A glutamate on a target loop is the most distinctive residue of this site: the starting antibody meets it with hydrogen bonds and a salt bridge, while hydrophobic side chains rest on nearby helices and strands. The target is a bacterial helix-turn-helix transcriptional regulator of the ArsR family, and the binder is an antibody Fv.

Target: MDFDKTKNYAREAEILKALGHPVRLKIVAGLLSETCNVKKIWECLELPQATVSQHLALLKSKGIIEGHRTGVEVFYTVISDDARRIVQAVFQLSNPL

Starting Fv: VH: QVQLVQSGAEVKKPGSSVKVSCKASGYSFIVASYHWVRQAPGQGLEWMGWILPLFDKAQYNEKFKGRVTITADKSTSTAYMELSSLRSEDTAVYYCARNFLDEIYWGQGTTVTVSS VL: DIQMTQSPSSLSASVGDRVTITCKASQNIIRFLAWYQQKPGKAPKSLISSASTLQSGVPSRFSGSGSGTDFTLTISSLQPEDFATYFCQQRLNPPYTFGQGTKVEIK

The two are predicted to dock like this:
């Protein structure tokens, strides 16, 4: 296996940092099983809306999730394949079948 | 290979309750969503509710509100659906379904017959 | 609740025919629609998710299209094993309602 010395892995590191928070990790894991609007996300986490909105904004800014507006609601989906793989690995290690 | 195995058929009297199990294997239980869907004889499919074990939160179709309870046991990788105050129109096949990464797998179904 | 209406309710076709089934939502569901196949006495089987994504192990003769309120399942060349009832389901917002089903009979 050749090590590519020209890569700095900044993109991968940013994704890991974004997922390296318990709240954001749970948000992404939940979205991988079902689409949720913002109201249901903060209800499930039992956190203030402003707190959840800050986490969603960070995940969106890193390209991990995308919002979809229908009427007055915004629904979120995970769009980063790296984030999907990382979350799958984390939960397979913690909850082996 | 994801596999969902449901408990066996039940015959129940009106007014009683039934609890159907759905044991998951093959992949992590906690991160998927588990849905319950029923189908009366000769009828279409009716969504009853779901649970996400990661959050230990369930949501129900309002049609069944007050009669349905959906739970998950993480230690046994098993989802449950309990329907109370059974009526003859609750006679149906009850399915569990697992969703993760937009891949949906179904259990084999559990026939519940409600008769006097 | 979001209502899902399928057309037709039933159809008869020959092996090799192109079959088209439509599903209409009462409100915008973006692309959050799934298609299922159910043979008599069996559990449903997932065919299509997110309007157009083919599920693992499903033959490529099945395809889905559409967004918003109008969706289509297409079987490009009908095979004998495709005799079944087909259901759509919206997956945007609970209750996650199903269409009434389309029975496909092979002549």
């Amino acid at each position: 296996m050749d090590f590519d010395k020209t890569k700095n892995y900044a993109r991968e590191a940013e994704i890991l940092k974004a997922l390296g928070h318990p709240v954001r990790l749970k948000i992404v894991a939940g979205l991988l099983s079902e689409t949720c609007n913002v109201k249901k996300i903060w209800e499930c986490l039992e956190l203030p809306q402003a707190t959840v909105s800050q986490h969603l904004a960070l995940l969106k800014s890193k390209g991990i999730i995308e919002g979809h507006r229908t009427g007055v609601e915004v629904f979120y989906t995970v769009i980063s394949d790296d984030a999907r793989r990382i979350v799958q690995a984390v939960f397979q290690l913690s909850n082996p079948l | 290979q994801v596999q969902l195995v449901q408990s066996g058929a039940e015959v129940k009297k009106p007014g009683s309750s039934v609890k159907v199990s759905c044991k998951a294997s093959g992949y992590s239980f906690i991160v998927a969503s588990y849905h319950w869907v029923r189908q009366a004889p000769g009828q279409g499919l009716e969504w009853m509710g779901w649970i996400l074990p990661l959050f230990d939160k369930a949501q129900y179709n309002e049609k069944f509100k007050g009669r349905v309870t959906i739970t998950a046991d993480k230690s046994t990788s098993t989802a449950y659906m309990e329907l109370s105050s059974l009526r003859s129109e609750d006679t149906a096949v009850y399915y569990c379904a697992r969703n993760f990464l937009d891949e949906i797998y179904w259990g084999q179904g559990t026939t519940v017959t409600v008769s006097s | 609740d979001i209502q899902m209406t399928q057309s037709p309710s039933s159809l008869s076709a020959s092996v090799g025919d192109r079959v088209t089934i439509t599903c209409k939502a009462s409100q915008n569901i973006i692309r959050f629609l799934a298609w299922y196949q159910q043979k008599p006495g069996k559990a449903p089987k997932s065919l299509i998710s997110s309007a157009s994504t083919l599920q693992s192990g499903v033959p490529s003769r099945f395809s889905g299209s559409g967004s918003g309120t109008d969706f289509t399942l297409t079987i490009s060349s009908l095979q004998p094993e495709d005799f079944a009832t087909y259901f759509c389901q919206q997956r945007l917002n609970p209750p996650y309602t199903f269409g009434q089903g389309t029975k496909v009979e092979i002549k």

Every structure and effect here comes from computational prediction, not measurement. Numbering runs sequentially along each chain rather than following an antibody scheme. The glutamate is target Glu34, and its salt-bridge partner is light-chain Arg91. Each design is compared with the baseline, meaning the best design so far.

Start with heavy-chain S28Y, L54E and K57I. The predicted verdict is an impaired binder, so the baseline stays. Heavy-chain Tyr28 settles against target Phe91, but Glu54 gives up the leucine's contact with that ring, and Ile57 cannot keep the lysine's salt bridge to target Glu46. Those losses plausibly outweigh the gain.

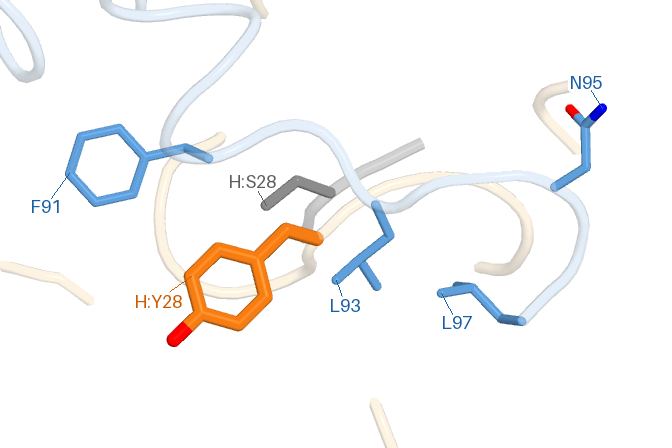
Heavy-chain S28Y near target Phe91, Asn95 and Leu97, with the old side chain gray, the new one orange and target residues blue. Dashes in these pictures mark polar contacts in a single prediction; the text follows the consensus of the predictions, so the two can differ.

Adding heavy-chain G26K with light-chain F32V and L92V should make binding weaker. Light-chain Phe32 lies against target Thr35 and Thr77, whereas the smaller valine only grazes Thr35. That lost packing seems the likeliest cause, since light-chain Val92 still reaches target Phe75 and heavy-chain position 26 has no lasting contact either way. New heavy-chain contacts with target Lys40 apparently don't compensate.

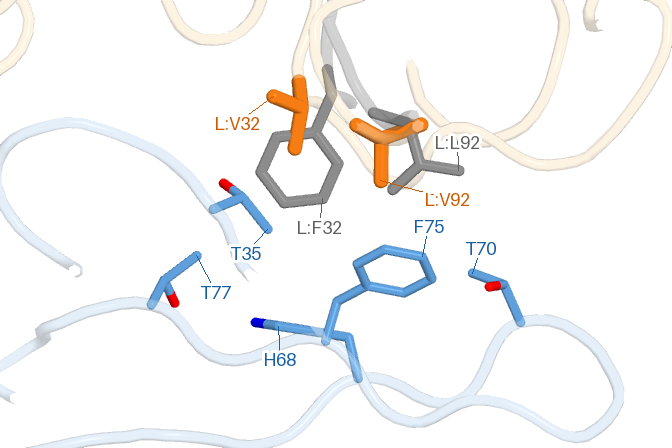
Light-chain F32V and L92V beside target Thr35, Phe75 and Thr77.

With heavy-chain Y27A and light-chain I30S, predicted affinity worsens sharply. Beforehand, the tyrosine only brushes target Gln92 and Leu97, and the isoleucine rests on target Thr70. Both swaps remove bulk, but the variant can't be placed reliably, so the cause stays open.

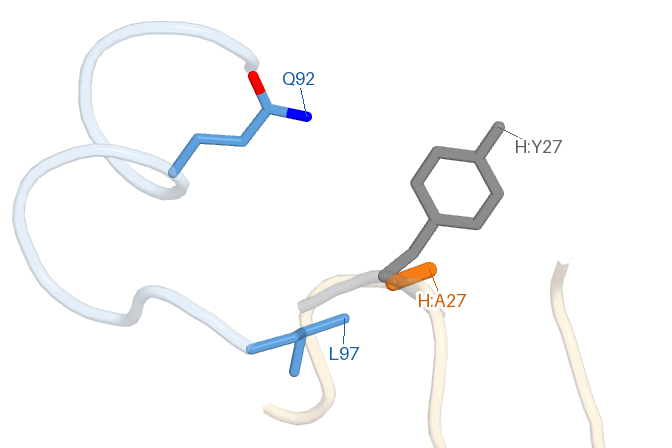
Heavy-chain Y27A laid onto the baseline pose, near target Gln92 and Leu97.

Introduced into the baseline, heavy-chain L52F and F55L produce a predicted gain in binding, and both are carried forward. In CDR-H2, Leu52 hardly reaches the target, while Phe52 covers target Ala29, Gly30 and Thr35. Alanine and glycine leave a helix face open enough for a ring, which may explain the gain. Heavy-chain Leu55 keeps target Lys26 and Leu45 but lets go of Gly30 and Cys44. Elsewhere, CDR-H1 gains hydrogen bonds to the target backbone at Gln88 and Phe91, while heavy-chain Ser33 and His35 lose theirs to target Glu34. Neither swap can take sole credit.

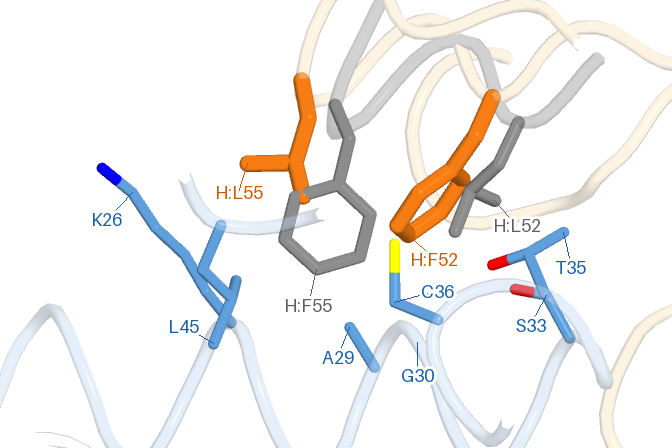
Heavy-chain L52F and F55L with target Lys26, Ala29, Gly30, Thr35 and Leu45.

The design with heavy-chain S28D and W50Y is expected to bind far less tightly than this baseline, and is set aside. The serine had touched target Phe91 and hydrogen-bonded to its backbone, and the tryptophan had leaned on target Thr35. Aspartate lacks serine's hydroxyl donor and tyrosine has a smaller ring system, but no dependable structure emerges to show whether either matters.

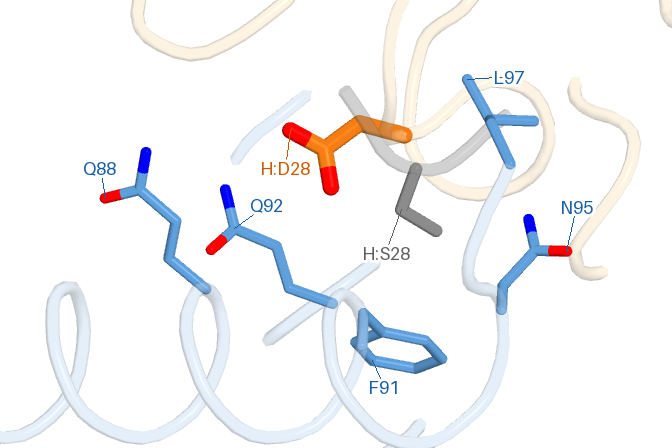
Heavy-chain S28D near target Gln88, Phe91 and Gln92.

For heavy-chain N99L and L101E, the computed verdict is a poorer binder. In CDR-H3, Leu99 still touches target Ser33 and Glu34 but can't make the asparagine's hydrogen bonds to them. Heavy-chain Glu101 gains a salt bridge to target Arg84 and loses contact with Gln88, and some CDR-H1 contacts go too. The new charge pair seems too little to cover those losses.

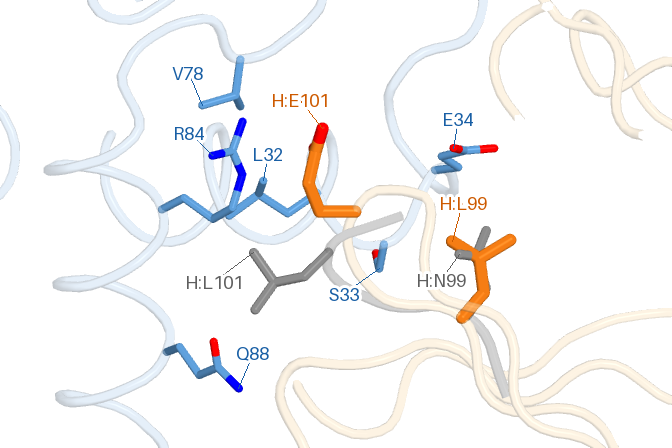
Heavy-chain N99L and L101E among target Leu32, Ser33, Glu34 and Arg84.

Adding heavy-chain V31I and light-chain N93M should make binding much weaker. Locally, both look harmless: the isoleucine keeps target Phe91 and adds Ala29 and Val87, and the methionine stays on target Phe75. Contacts disappear elsewhere, including a salt bridge from heavy-chain Asp102 to target Arg84. Extra bulk may shift the fit, though the contacts don't really explain so large a drop.

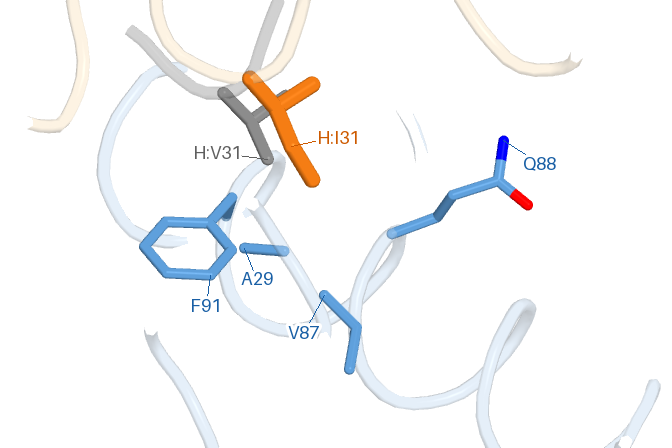
Heavy-chain V31I with target Ala29, Val87, Gln88 and Phe91.

With heavy-chain F52Q and light-chain F32H, modelled affinity falls steeply, and no trustworthy complex results. In the baseline, the heavy-chain ring covers target Ala29, Gly30 and Thr35, and the light-chain ring covers target Phe75 and Thr77. More polar replacements probably suit one or both patches poorly.

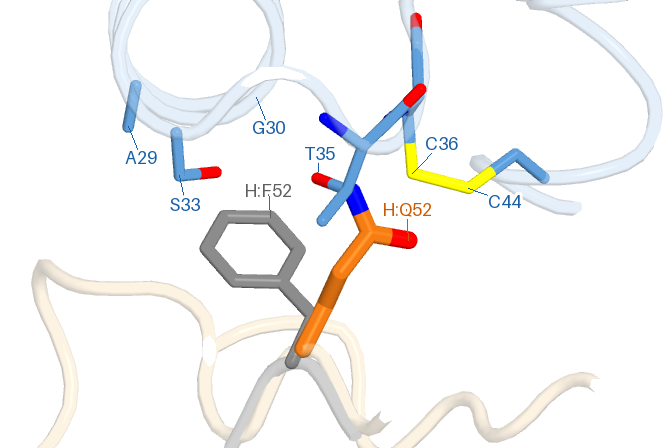
Heavy-chain F52Q superimposed on the baseline pose, by target Ala29, Gly30 and Thr35.

Put into the baseline, heavy-chain I30L, W50Y and F52L produce a large predicted loss in binding. These swaps alter side chains resting on target Phe91 and Asn95, on Thr35, and on the Ala29–Gly30 patch, respectively. The new arrangement is uncertain, but the result suggests that keeping side chains hydrophobic or aromatic is not enough.

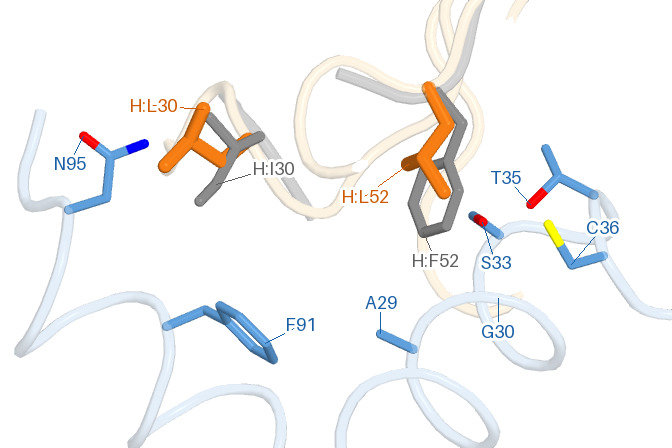
Heavy-chain I30L and F52L laid onto the baseline pose, with target Ala29, Gly30, Phe91 and Asn95.

The design with heavy-chain S28D, W50Y and L101Y is predicted to bind more tightly, and becomes the baseline. Heavy-chain Tyr101 keeps the leucine's backbone hydrogen bond to target Leu32 and its packing against Leu32 and Arg84, while trading Gln88 for Val78 and Asp81. Heavy-chain Asp28 now hydrogen-bonds to target Gln88 instead of Phe91, and Tyr50 stays on target Thr35.

S28D and W50Y alone fare very badly on the same background, so this comparison isolates L101Y as the rescuing swap. Its longer, aromatic side chain probably fills the space around target Val78 better.

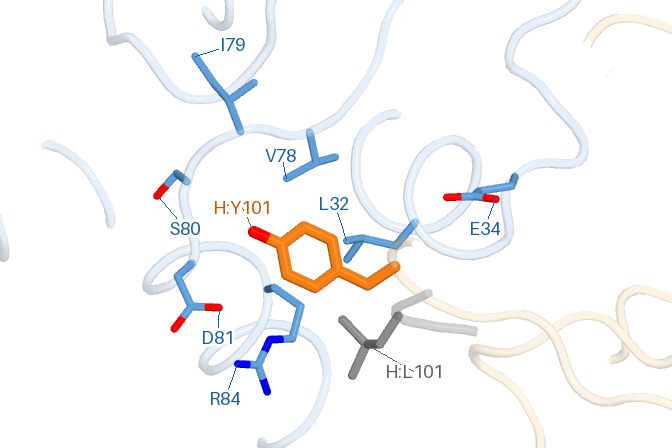
Heavy-chain L101Y among target Leu32, Val78, Asp81 and Arg84.

For heavy-chain Y27W and L54Q, the predicted verdict is a severely impaired binder. The tyrosine had rested on target Gln92 and the leucine on target Phe91. Tryptophan might crowd its site, or glutamine might be a poor partner for the ring, but without a reliable structure both are guesses.

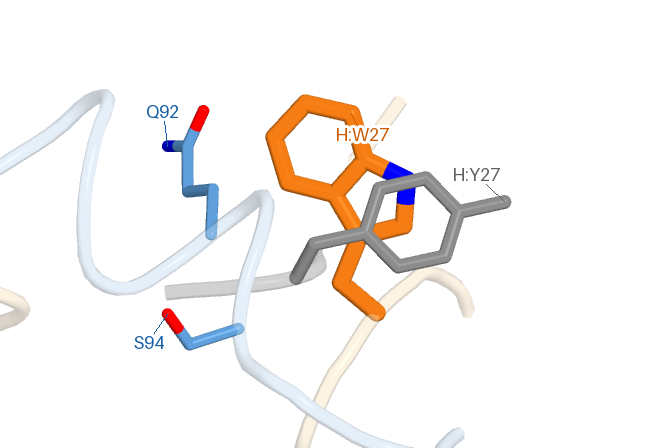
Heavy-chain Y27W near target Gln92 and Ser94.

Adding heavy-chain A32K and Y101K should weaken binding greatly. Heavy-chain Lys32 finds no stable partner where alanine had grazed target Ser33. Heavy-chain Lys101 retains the backbone bond to target Leu32 but loses Val78 and Asp81, and brings a positive charge beside Arg84. Lost packing and repulsion may both contribute.

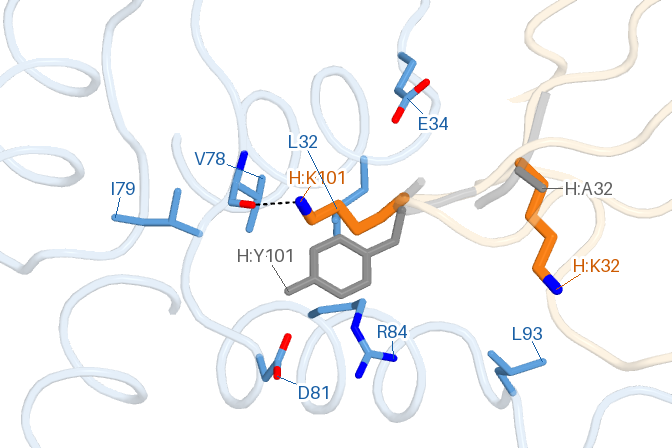
Heavy-chain A32K and Y101K with target Leu32, Val78, Asp81 and Arg84.

With heavy-chain L55F and light-chain Y96W, predicted affinity improves, and both swaps are kept. Heavy-chain Leu55 by now touches only target Lys26, and the restored phenylalanine adds Gly30 and Leu45. Light-chain Trp96 sits against target Thr35, where tyrosine merely skimmed Glu34. Either larger side chain could supply the gain, and the earlier F55L may simply have ridden along with L52F.

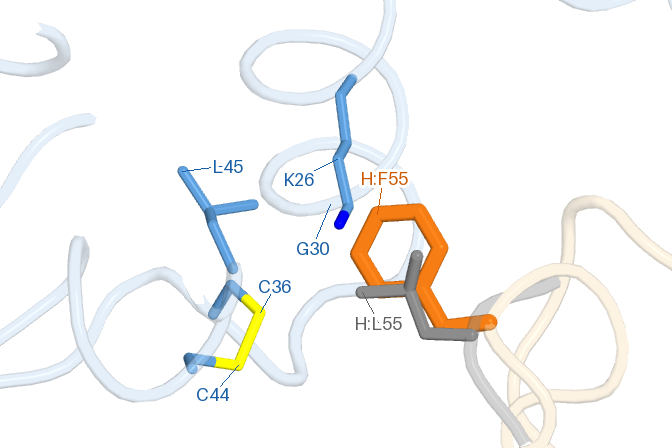
Heavy-chain L55F beside target Lys26, Gly30 and Leu45.

Introduced into this baseline, heavy-chain F55L and Y101L produce a large computed loss in binding, with no credible placement. The swaps remove the rings covering target Lys26, Gly30 and Leu45 and target Leu32, Val78 and Arg84. An earlier baseline carries both leucines, so their cost apparently depends on the rest of the binder.

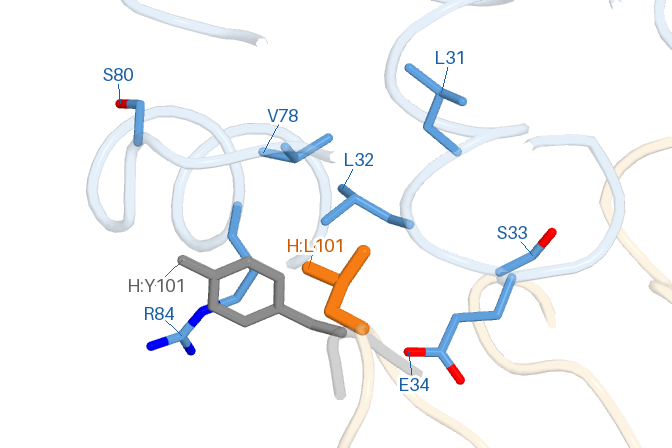
Heavy-chain Y101L overlaid on the baseline pose, near target Leu32, Val78 and Arg84.

The design with heavy-chain Y101L and D102N is expected to bind far less tightly. Heavy-chain Asp102 makes a backbone hydrogen bond with target Glu34 while holding a like charge close to it. Asparagine could ease that repulsion, but the modelled complex is too uncertain to tell. Losing the tyrosine's packing is a reasonable suspect, although it isn't isolated here.

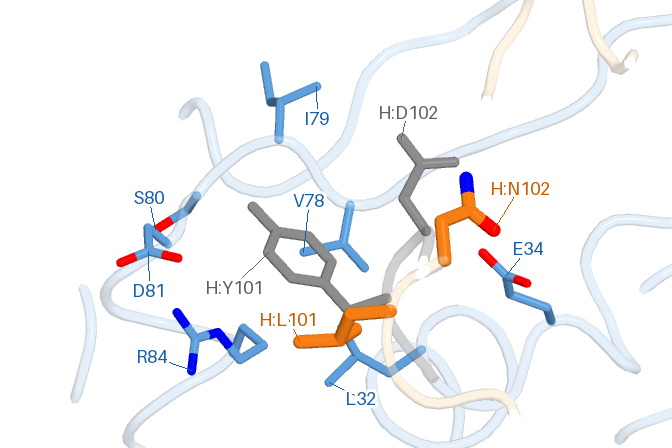
Heavy-chain Y101L and D102N laid onto the baseline pose, with target Leu32, Glu34, Val78 and Arg84.

The best design overall carries heavy-chain S28D, W50Y, L52F and L101Y plus light-chain Y96W, and is predicted to bind far better than the start.

Final Fv: VH: QVQLVQSGAEVKKPGSSVKVSCKASGYDFIVASYHWVRQAPGQGLEWMGYIFPLFDKAQYNEKFKGRVTITADKSTSTAYMELSSLRSEDTAVYYCARNFYDEIYWGQGTTVTVSS VL: DIQMTQSPSSLSASVGDRVTITCKASQNIIRFLAWYQQKPGKAPKSLISSASTLQSGVPSRFSGSGSGTDFTLTISSLQPEDFATYFCQQRLNPPWTFGQGTKVEIK

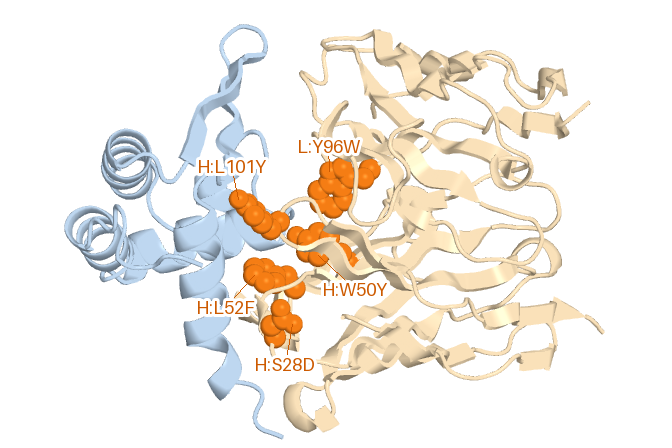
The final complex, with the target pale blue, the binder pale orange and side chains that differ from the start as orange spheres.

What the predictions favor is aromatic coverage around the target's Glu34 loop. The clearest case is heavy-chain Tyr101, against target Leu32, Val78 and Arg84. Combined swaps also support heavy-chain Phe52 and Phe55 over the helix around target Gly30, light-chain Trp96 on target Thr35, and light-chain Phe32 on target Phe75 and Thr77. The best design keeps nonpolar heavy-chain Val31 and Leu54 on target Phe91, and light-chain Arg91 paired with target Glu34.

The predictions disfavor designs that put charge at heavy-chain position 101 or polar side chains at heavy-chain 52 and 54, or that replace light-chain Phe32 with something smaller or more polar. Watch combinations too: every design pairing heavy-chain Tyr50 with Leu101 fares badly, while Tyr50 with Tyr101 belongs to the best one.